Researcher: The target is a putative phosphothreonine lyase domain-containing protein from Streptomyces lydicus, possibly just one domain.

Target: MPTKWFGKWLLFPPLSLLDSSWGTIRTAIEDGQLDYGAKVGTLGHTMEGTDPARRPICIYTRDWRDTAEVHRTLTVLRDLGFKESLSYKTDEDTRRGRYGKGASTYRAAAASKHLIIPRRTREILDYFHAGRGQARRAANARLTCTRSARQR

Starting 66-residue minibinder: MALYYFAYDKIIKKVKKLSDEELKKYPPFLVVEEGGWLWIWRKKEDETEEDIEELLKWIKENSKYP

Modelled complex:
Amino acid sequence: MPTKWFGKWLLFPPLSLLDSSWGTIRTAIEDGQLDYGAKVGTLGHTMEGTDPARRPICIYTRDWRDTAEVHRTLTVLRDLGFKESLSYKTDEDTRRGRYGKGASTYRAAAASKHLIIPRRTREILDYFHAGRGQARRAANARLTCTRSARQR
Amino acid sequence: MALYYFAYDKIIKKVKKLSDEELKKYPPFLVVEEGGWLWIWRKKEDETEEDIEELLKWIKENSKYP
């Protein structure tokens, strides 16, 4: 249930393609090609500052720090035929109103399966990877030290 | 394990406990309409009713964002 690491790829289909786009995403979730969750803005949906002739589709991943998960999801979206330029935002980015190209945690150019990792994101990931490695080594050392005491 | 399936209902508190035979017909998804959004979510096999309620609360709190 840890929602704090959620992130999402964003699609903005025009209304004329909304039903087919959502149907494709829903089927991919039902089939397990997309293995988590998604949402779509309904026809009654309006959001200030958005094009009323489009609706957002959000495709969630569990943990934005897992670039392999994010990249696999992008690859599936491309295989499903979504060819537009894409932005990936975390829930934190969304809550803080960080919209626009420079605020995206990840991006993908039109038709590209390459995951663009901005410098800021790379720096944050390096921080987590360094901390994760340190925590893993410390935990392993503790398990080694306390193994005999706990098991005996 | 009881599996929950929601049909086209805005009220996320409506939960149907499925029989074993119904589970073969209905995929284990949470489908919700809330805040101008339609959500679909894969139910995890080990989720309890409390876990589902917590997720539904998160969905409601995050319906004001894209």
């Amino acid at each position: 249930m840890p929602t704090k690491w959620f992130g999402k790829w964003l699609l903005f289909p025009p209304l004329s393609l909304l039903d087919s786009s959502w149907g494709t995403i829903r089927t991919a979730i039902e089939d397990g090609q997309l293995d988590y969750g998604a949402k779509v803005g309904t026809l009654g949906h309006t959001m200030e500052g958005t094009d009323p002739a489009r609706r957002p589709i959000c495709i969630y991943t569990r943990d934005w720090r897992d670039t392999a998960e994010v990249h696999r999801t992008l690859t599936v979206l491309r295989d499903l035929g979504f060819k537009e330029s894409l932005s990936y935002k975390t829930d934190e980015d969304t809550r803080r109103g960080r919209y626009g190209k420079g605020a995206s945690t990840y991006r993908a150019a039109a038709a590209s399966k390459h995951l663009i990792i901005p410098r800021r994101t790379r720096e944050i990931l390096d921080y987590f990877h360094a901390g994760r490695g340190q925590a893993r080594r410390a935990a392993n050392a503790r398990l080694t030290c306390t193994r005999s005491a706990r098991q005996r | 394990m009881a599996l929950y399936y929601f049909a086209y209902d805005k009220i996320i508190k409506k939960v149907k406990k499925l029989s074993d035979e119904e589970l073969k017909k209905y995929p284990p998804f949470l489908v919700v309409e809330e805040g101008g959004w339609l959500w679909i979510w894969r139910k995890k096999e080990d989720e309890t009713e409390e876990d589902i309620e917590e997720l539904l609360k998160w969905i409601k709190e995050n319906s004001k964002y894209p």

Where do they meet?

Modeller: Every structure and outcome here is computed, not measured. Binder strand 3 forms backbone hydrogen bonds with target Y36, A38, V40 and T42. Its side chains reach target helix residues W22 and I29, and strand residues K39 and Y60. Binder helix 2 and the tail extend the interface.

Researcher: Taking the running best as the reference, what's the verdict on I40V, W58H and P66A?

Modeller: Indifferent: no real predicted change, so the reference stays. V40 loses packing on target R26, I29 and A38, and tail residue A66 leaves target M47 and Y99. New hydrogen bonds, from H58 to target D91 and A66 to target K39, may compensate.

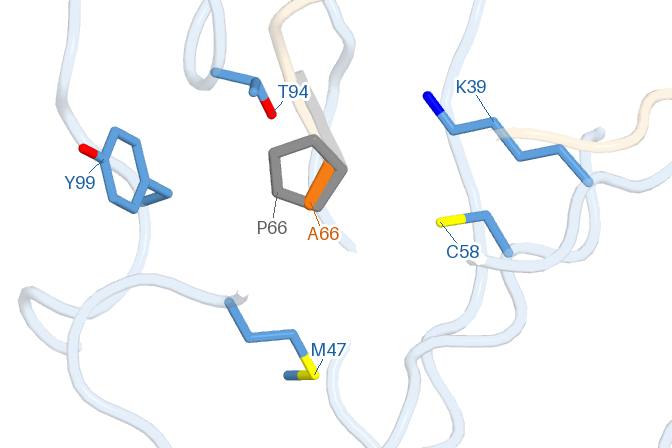
P66A near target K39, M47 and Y99, with the old side chain gray, the new orange and target residues blue. Only one of the repeated predictions is pictured each time, with dashes for its possible hydrogen bonds; only those that persist from model to model count as bonds in the text.

Researcher: Does binding survive A7E and E47A intact?

Modeller: Yes, predicted binding improves, and both are kept. Neither E7 in strand 1 nor loop residue A47 steadily touches the target. Helix 2 gains packing on target P2, but other contacts disappear, leaving the improvement unexplained.

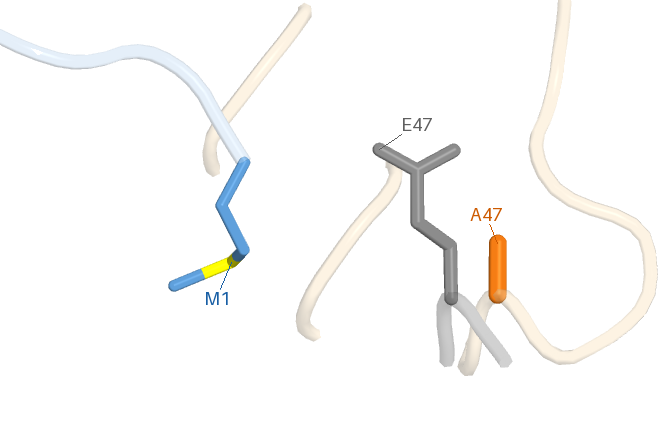
E47A, shown with target M1.

Researcher: What happens with P27F, L38F and N62E?

Modeller: Predicted binding increases, and all three carry forward. In helix 2, E62 adds salt bridges to target K8, K39 and R95 and a hydrogen bond to target Y60. An acid plausibly suits this basic cluster, despite target D91 nearby. F38 retains packing on target W22, and loop residue F27 has no steady contact. The trial cannot apportion credit.

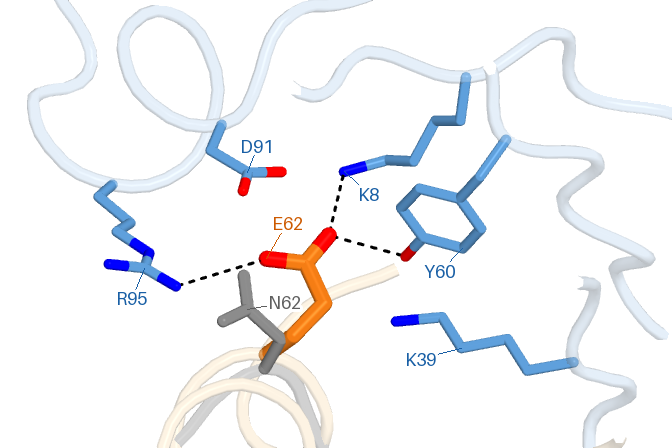
N62E among target K8, K39, Y60, D91 and R95.

Researcher: What's the verdict on L23V, F29K and F38L?

Modeller: Unfavorable: weaker predicted binding. K29 loses the loop's packing on target I29 and E30, while L38 packs against target V40 instead of W22. Either lost ring could matter. V23 in helix 1 only grazes target R26.

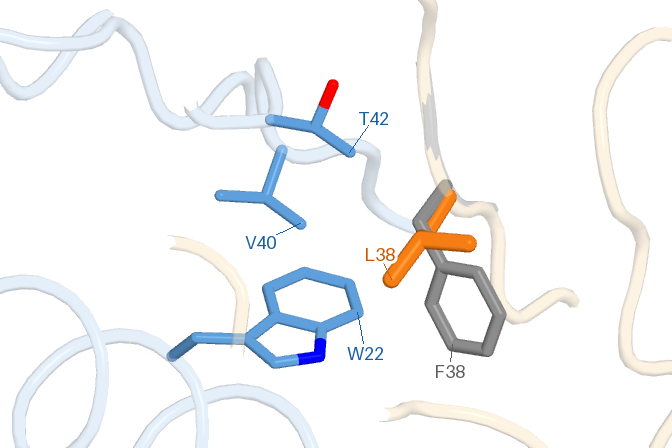
F38L with target W22, V40 and T42.

Researcher: Does binding withstand Y26K and I40V?

Modeller: Yes, it is predicted to hold about level, and the reference stays. Position 26 makes no steady contact either way. V40 trades target E30 for R26 but keeps target W22 and its backbone pairing, suggesting a smaller branched hydrophobe suffices.

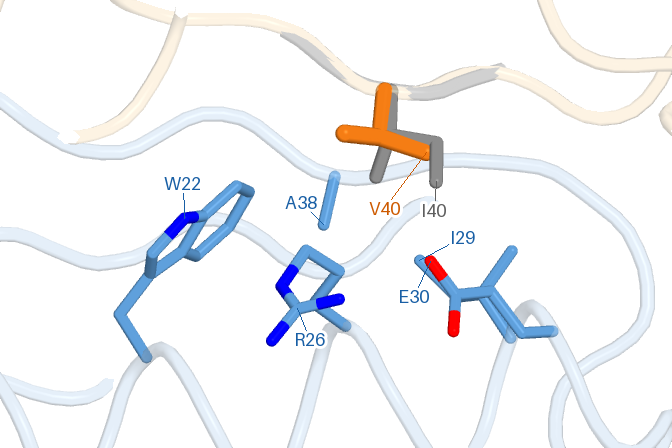
I40V with target W22, R26, E30 and A38.

Researcher: What if F29W, W41R and Y65D go in?

Modeller: Predicted binding decreases sharply. W29 loses target I29 and E30. R41 hydrogen-bonds to target Y36 but gives up target F6, G37 and Y60, and D65 stops packing against target R95. Losses across several patches may add up.

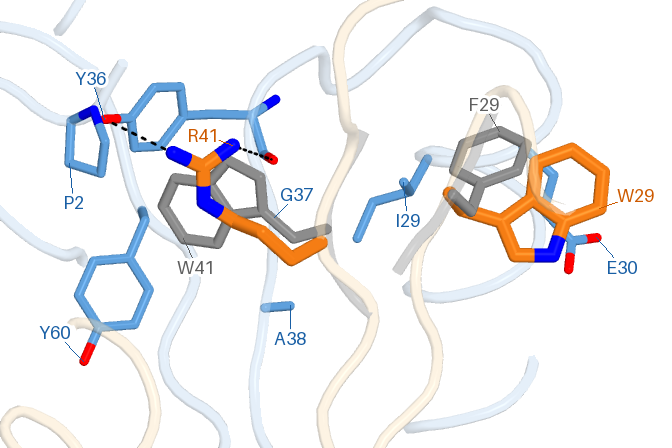
W41R and F29W with target I29, E30, Y36 and Y60.

Researcher: What's the verdict on F38L, E54M and E61D?

Modeller: Unfavorable: far weaker predicted binding. L38 keeps its backbone pairing but loses target W22. In helix 2, the shorter D61 leaves target R95, and M54 loses only glancing contacts. Reduced reach at 38 or 61 may be responsible.

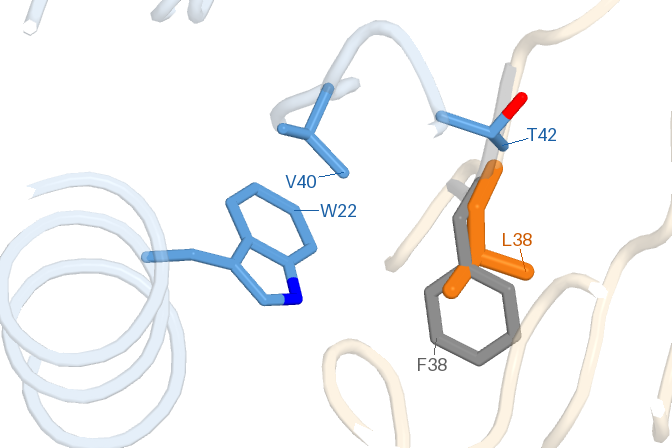
F38L beside target W22, V40 and T42.

Researcher: Does binding survive K13G, W41I and D51E?

Modeller: Yes, it is predicted to improve, making this the reference. I41 retains only target Y36 from tryptophan's contacts, while G13 in strand 2 and E51 in helix 2 have no steady ones. The binder shifts: F29 disengages, L3 and Y5 reach target E30, and K10 hydrogen-bonds to the target T46 backbone. The gain may come from this repositioning, though no substitution is isolated.

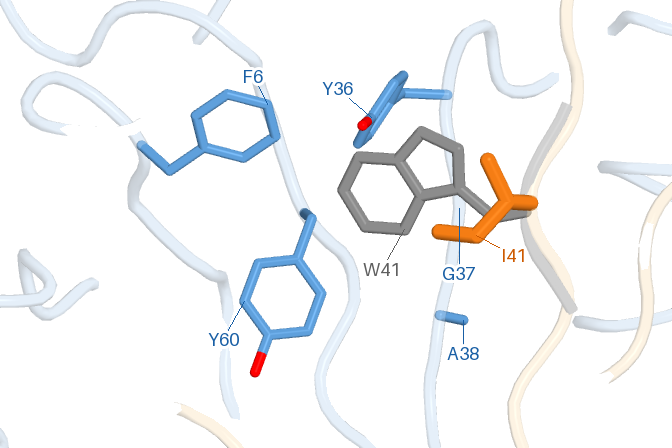
W41I with target F6, Y36, G37 and Y60.

Researcher: What happens with G36L and E61D?

Modeller: Predicted binding drops steeply, with no reliable pose to interpret. In the reference, G36 hydrogen-bonds through its backbone to target T42 and H45, while E61 only brushes target R95. A side chain at 36 might disturb that close approach.

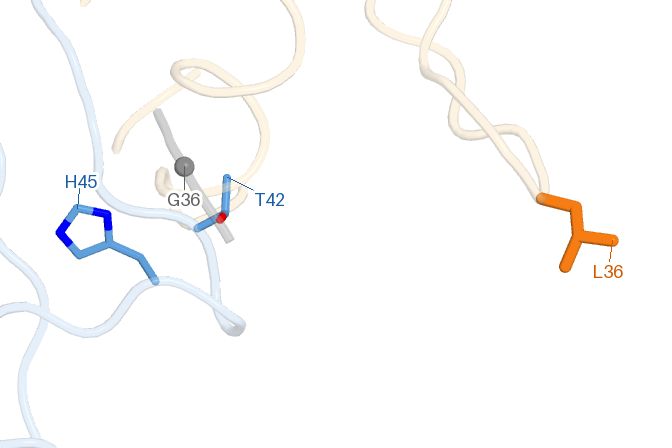
G36L laid onto the reference pose, with target T42 and H45.

Researcher: What's the verdict on F38L, W39Y and E62N?

Modeller: Unfavorable: weaker predicted binding, in a shifted pose. Here L38 keeps target W22 and V40, but Y39 loses target Y60. Neutral N62 still makes hydrogen bonds but forfeits the salt bridge to target K8, which may contribute.

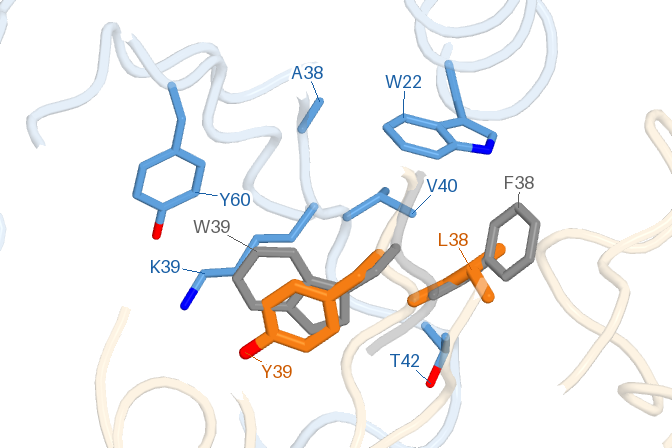
F38L and W39Y with target W22, K39, V40 and Y60.

Researcher: Does binding survive F38V and S63A intact?

Modeller: No, it is predicted to weaken greatly. V38 keeps its backbone pairing but loses packing on target W22 and V40, and the binder moves. Position 63 skims target K39 either way, so valine's short reach seems the likelier cause.

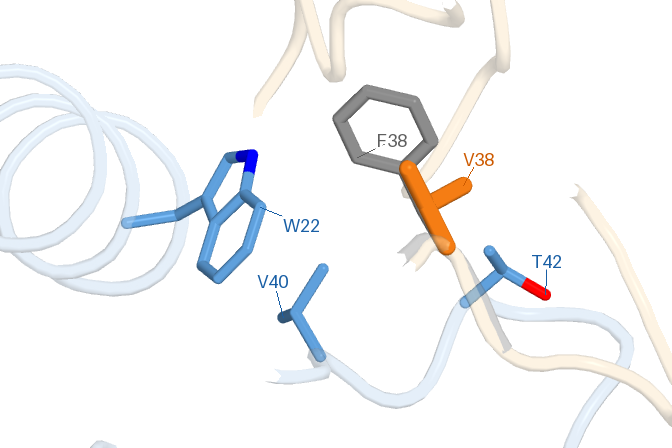
F38V with target W22, V40 and T42.

Researcher: What if L30P, G36R and L56K are introduced?

Modeller: Modelled binding falls sharply. Loop residue P30 loses packing on target V40, and R36 keeps its bonds to target T42 but not H45. Position 56 stays off the interface. Proline's rigidity or arginine's bulk could distort the entry to strand 3.

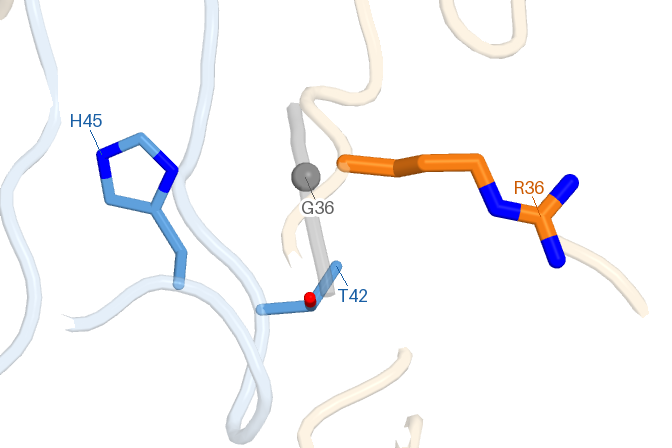
G36R with target T42 and H45.

Researcher: What's the verdict on L3H, L30F and G36L?

Modeller: Unfavorable: much weaker predicted binding. As the pose changes, H3 in strand 1 loses target E30 and F30 loses target V40. L36 packs against target H45 instead of hydrogen-bonding to it, again suggesting glycine fits better.

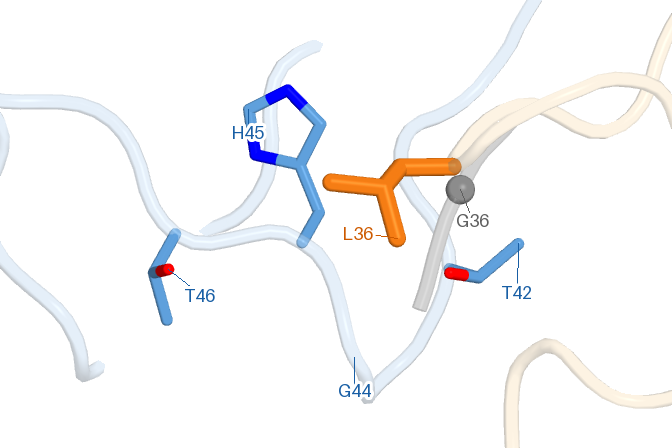
G36L with target T42, G44, H45 and T46.

Researcher: Does binding withstand Y26W, V32A and Y65W?

Modeller: No, predicted binding weakens. W65 adds target R98, while W26 and A32 lose only faint contacts. The binder shifts and its L3, Y5 and K10 contacts vanish, perhaps outweighing the added packing.

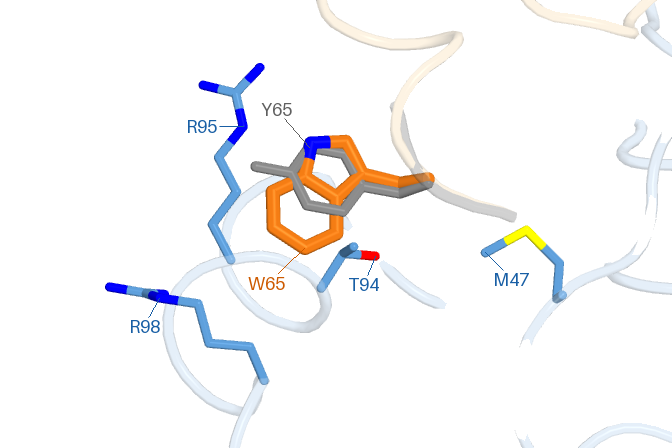
Y65W with target T94, R95 and R98.

Researcher: What happens with L30Y, W39F and E62H?

Modeller: Predicted binding decreases greatly, and the pose moves. Y30 loses target V40, and F39 loses target Y60. H62 gains a hydrogen bond to target D91 but lacks the salt bridge to target K8, consistent with a preference for acid there.

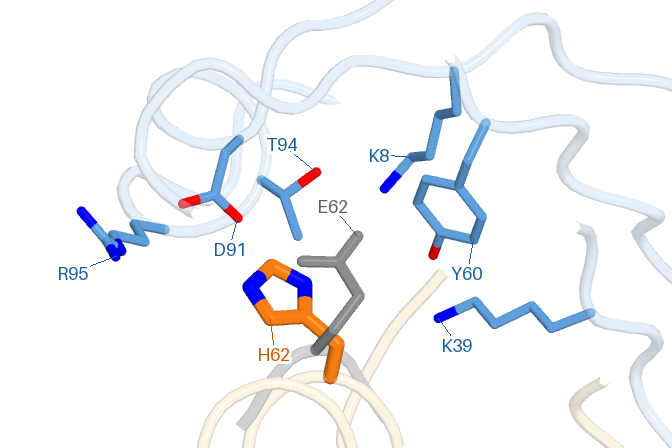
E62H with target K8, K39, Y60 and D91.

Researcher: What's the verdict on V31W and I40H?

Modeller: Unfavorable: far weaker predicted binding, with the binder displaced. Loop residue W31 loses light contact with target T42 and L43. H40 still packs against the target helix, so contacts explain little, though polar histidine may sit poorly beside target W22 and I29.

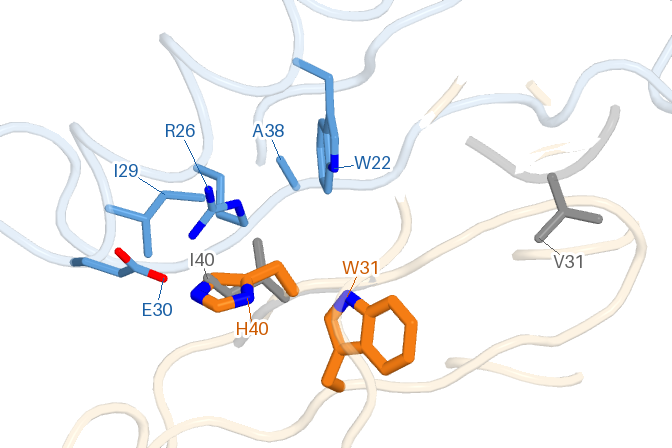
I40H and V31W with target W22, R26, I29 and E30.

Researcher: Does binding survive G35S, W58I and E61Q?

Modeller: No, modelled binding weakens severely as the pose shifts. W58 spans target T3, F6, Y36 and Y60, whereas I58 reaches only target P2 and F6. Positions 35 and 61 remain marginal, so the missing broad ring is a plausible cause.

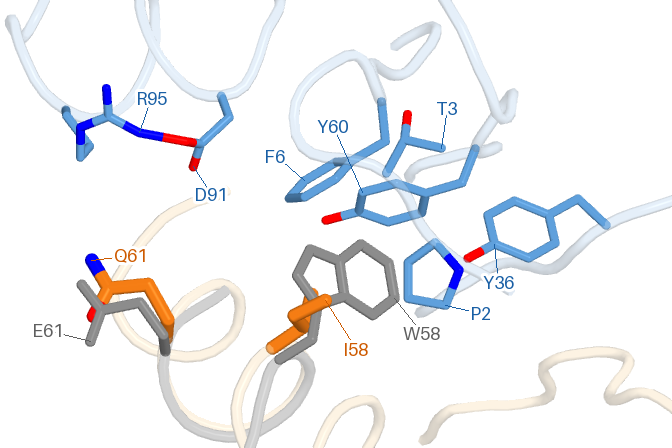
W58I and E61Q with target F6, Y36, Y60 and R95.

Researcher: Which design is best overall?

Modeller: The one carrying A7E, K13G, P27F, L38F, W41I, E47A, D51E and N62E. Its interface is confidently modelled, and it is predicted to bind far better than the start.

Final sequence: MALYYFEYDKIIGKVKKLSDEELKKYFPFLVVEEGGWFWIIRKKEDATEEEIEELLKWIKEESKYP

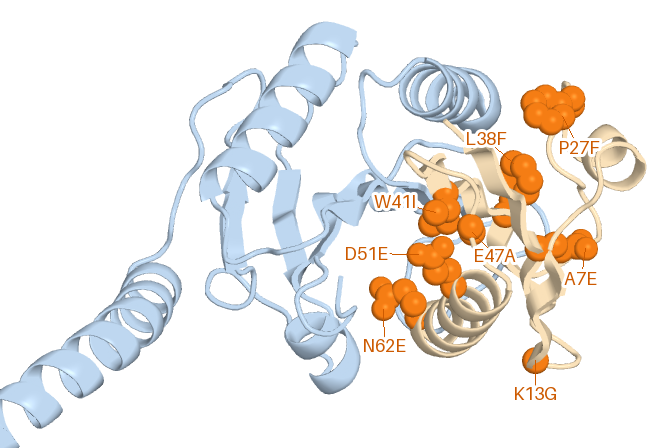
The final complex, with the target pale blue, the binder pale orange and substituted side chains as orange spheres.

Researcher: What does this target want from a binder?

Modeller: The predictions favor a strand, binder positions 36 to 42, paired with the target backbone. Along it they prefer glycine at 36, phenylalanine at 38 against target W22, tryptophan at 39 against target Y60, and a branched hydrophobe at 40. Isoleucine suffices at 41, and binder W37 and R42 make broad contacts but are never varied. Beyond the strand, they favor L30 against target V40, W58 on the target's aromatic patch, E62 in its basic cluster, and Y65 against target T94 and R95.

They disfavor bulk at 36, smaller side chains at 38, 39 or 58, histidine at 40, and losing the charge at 62. Because the substitutions come in groups, each preference remains an inference.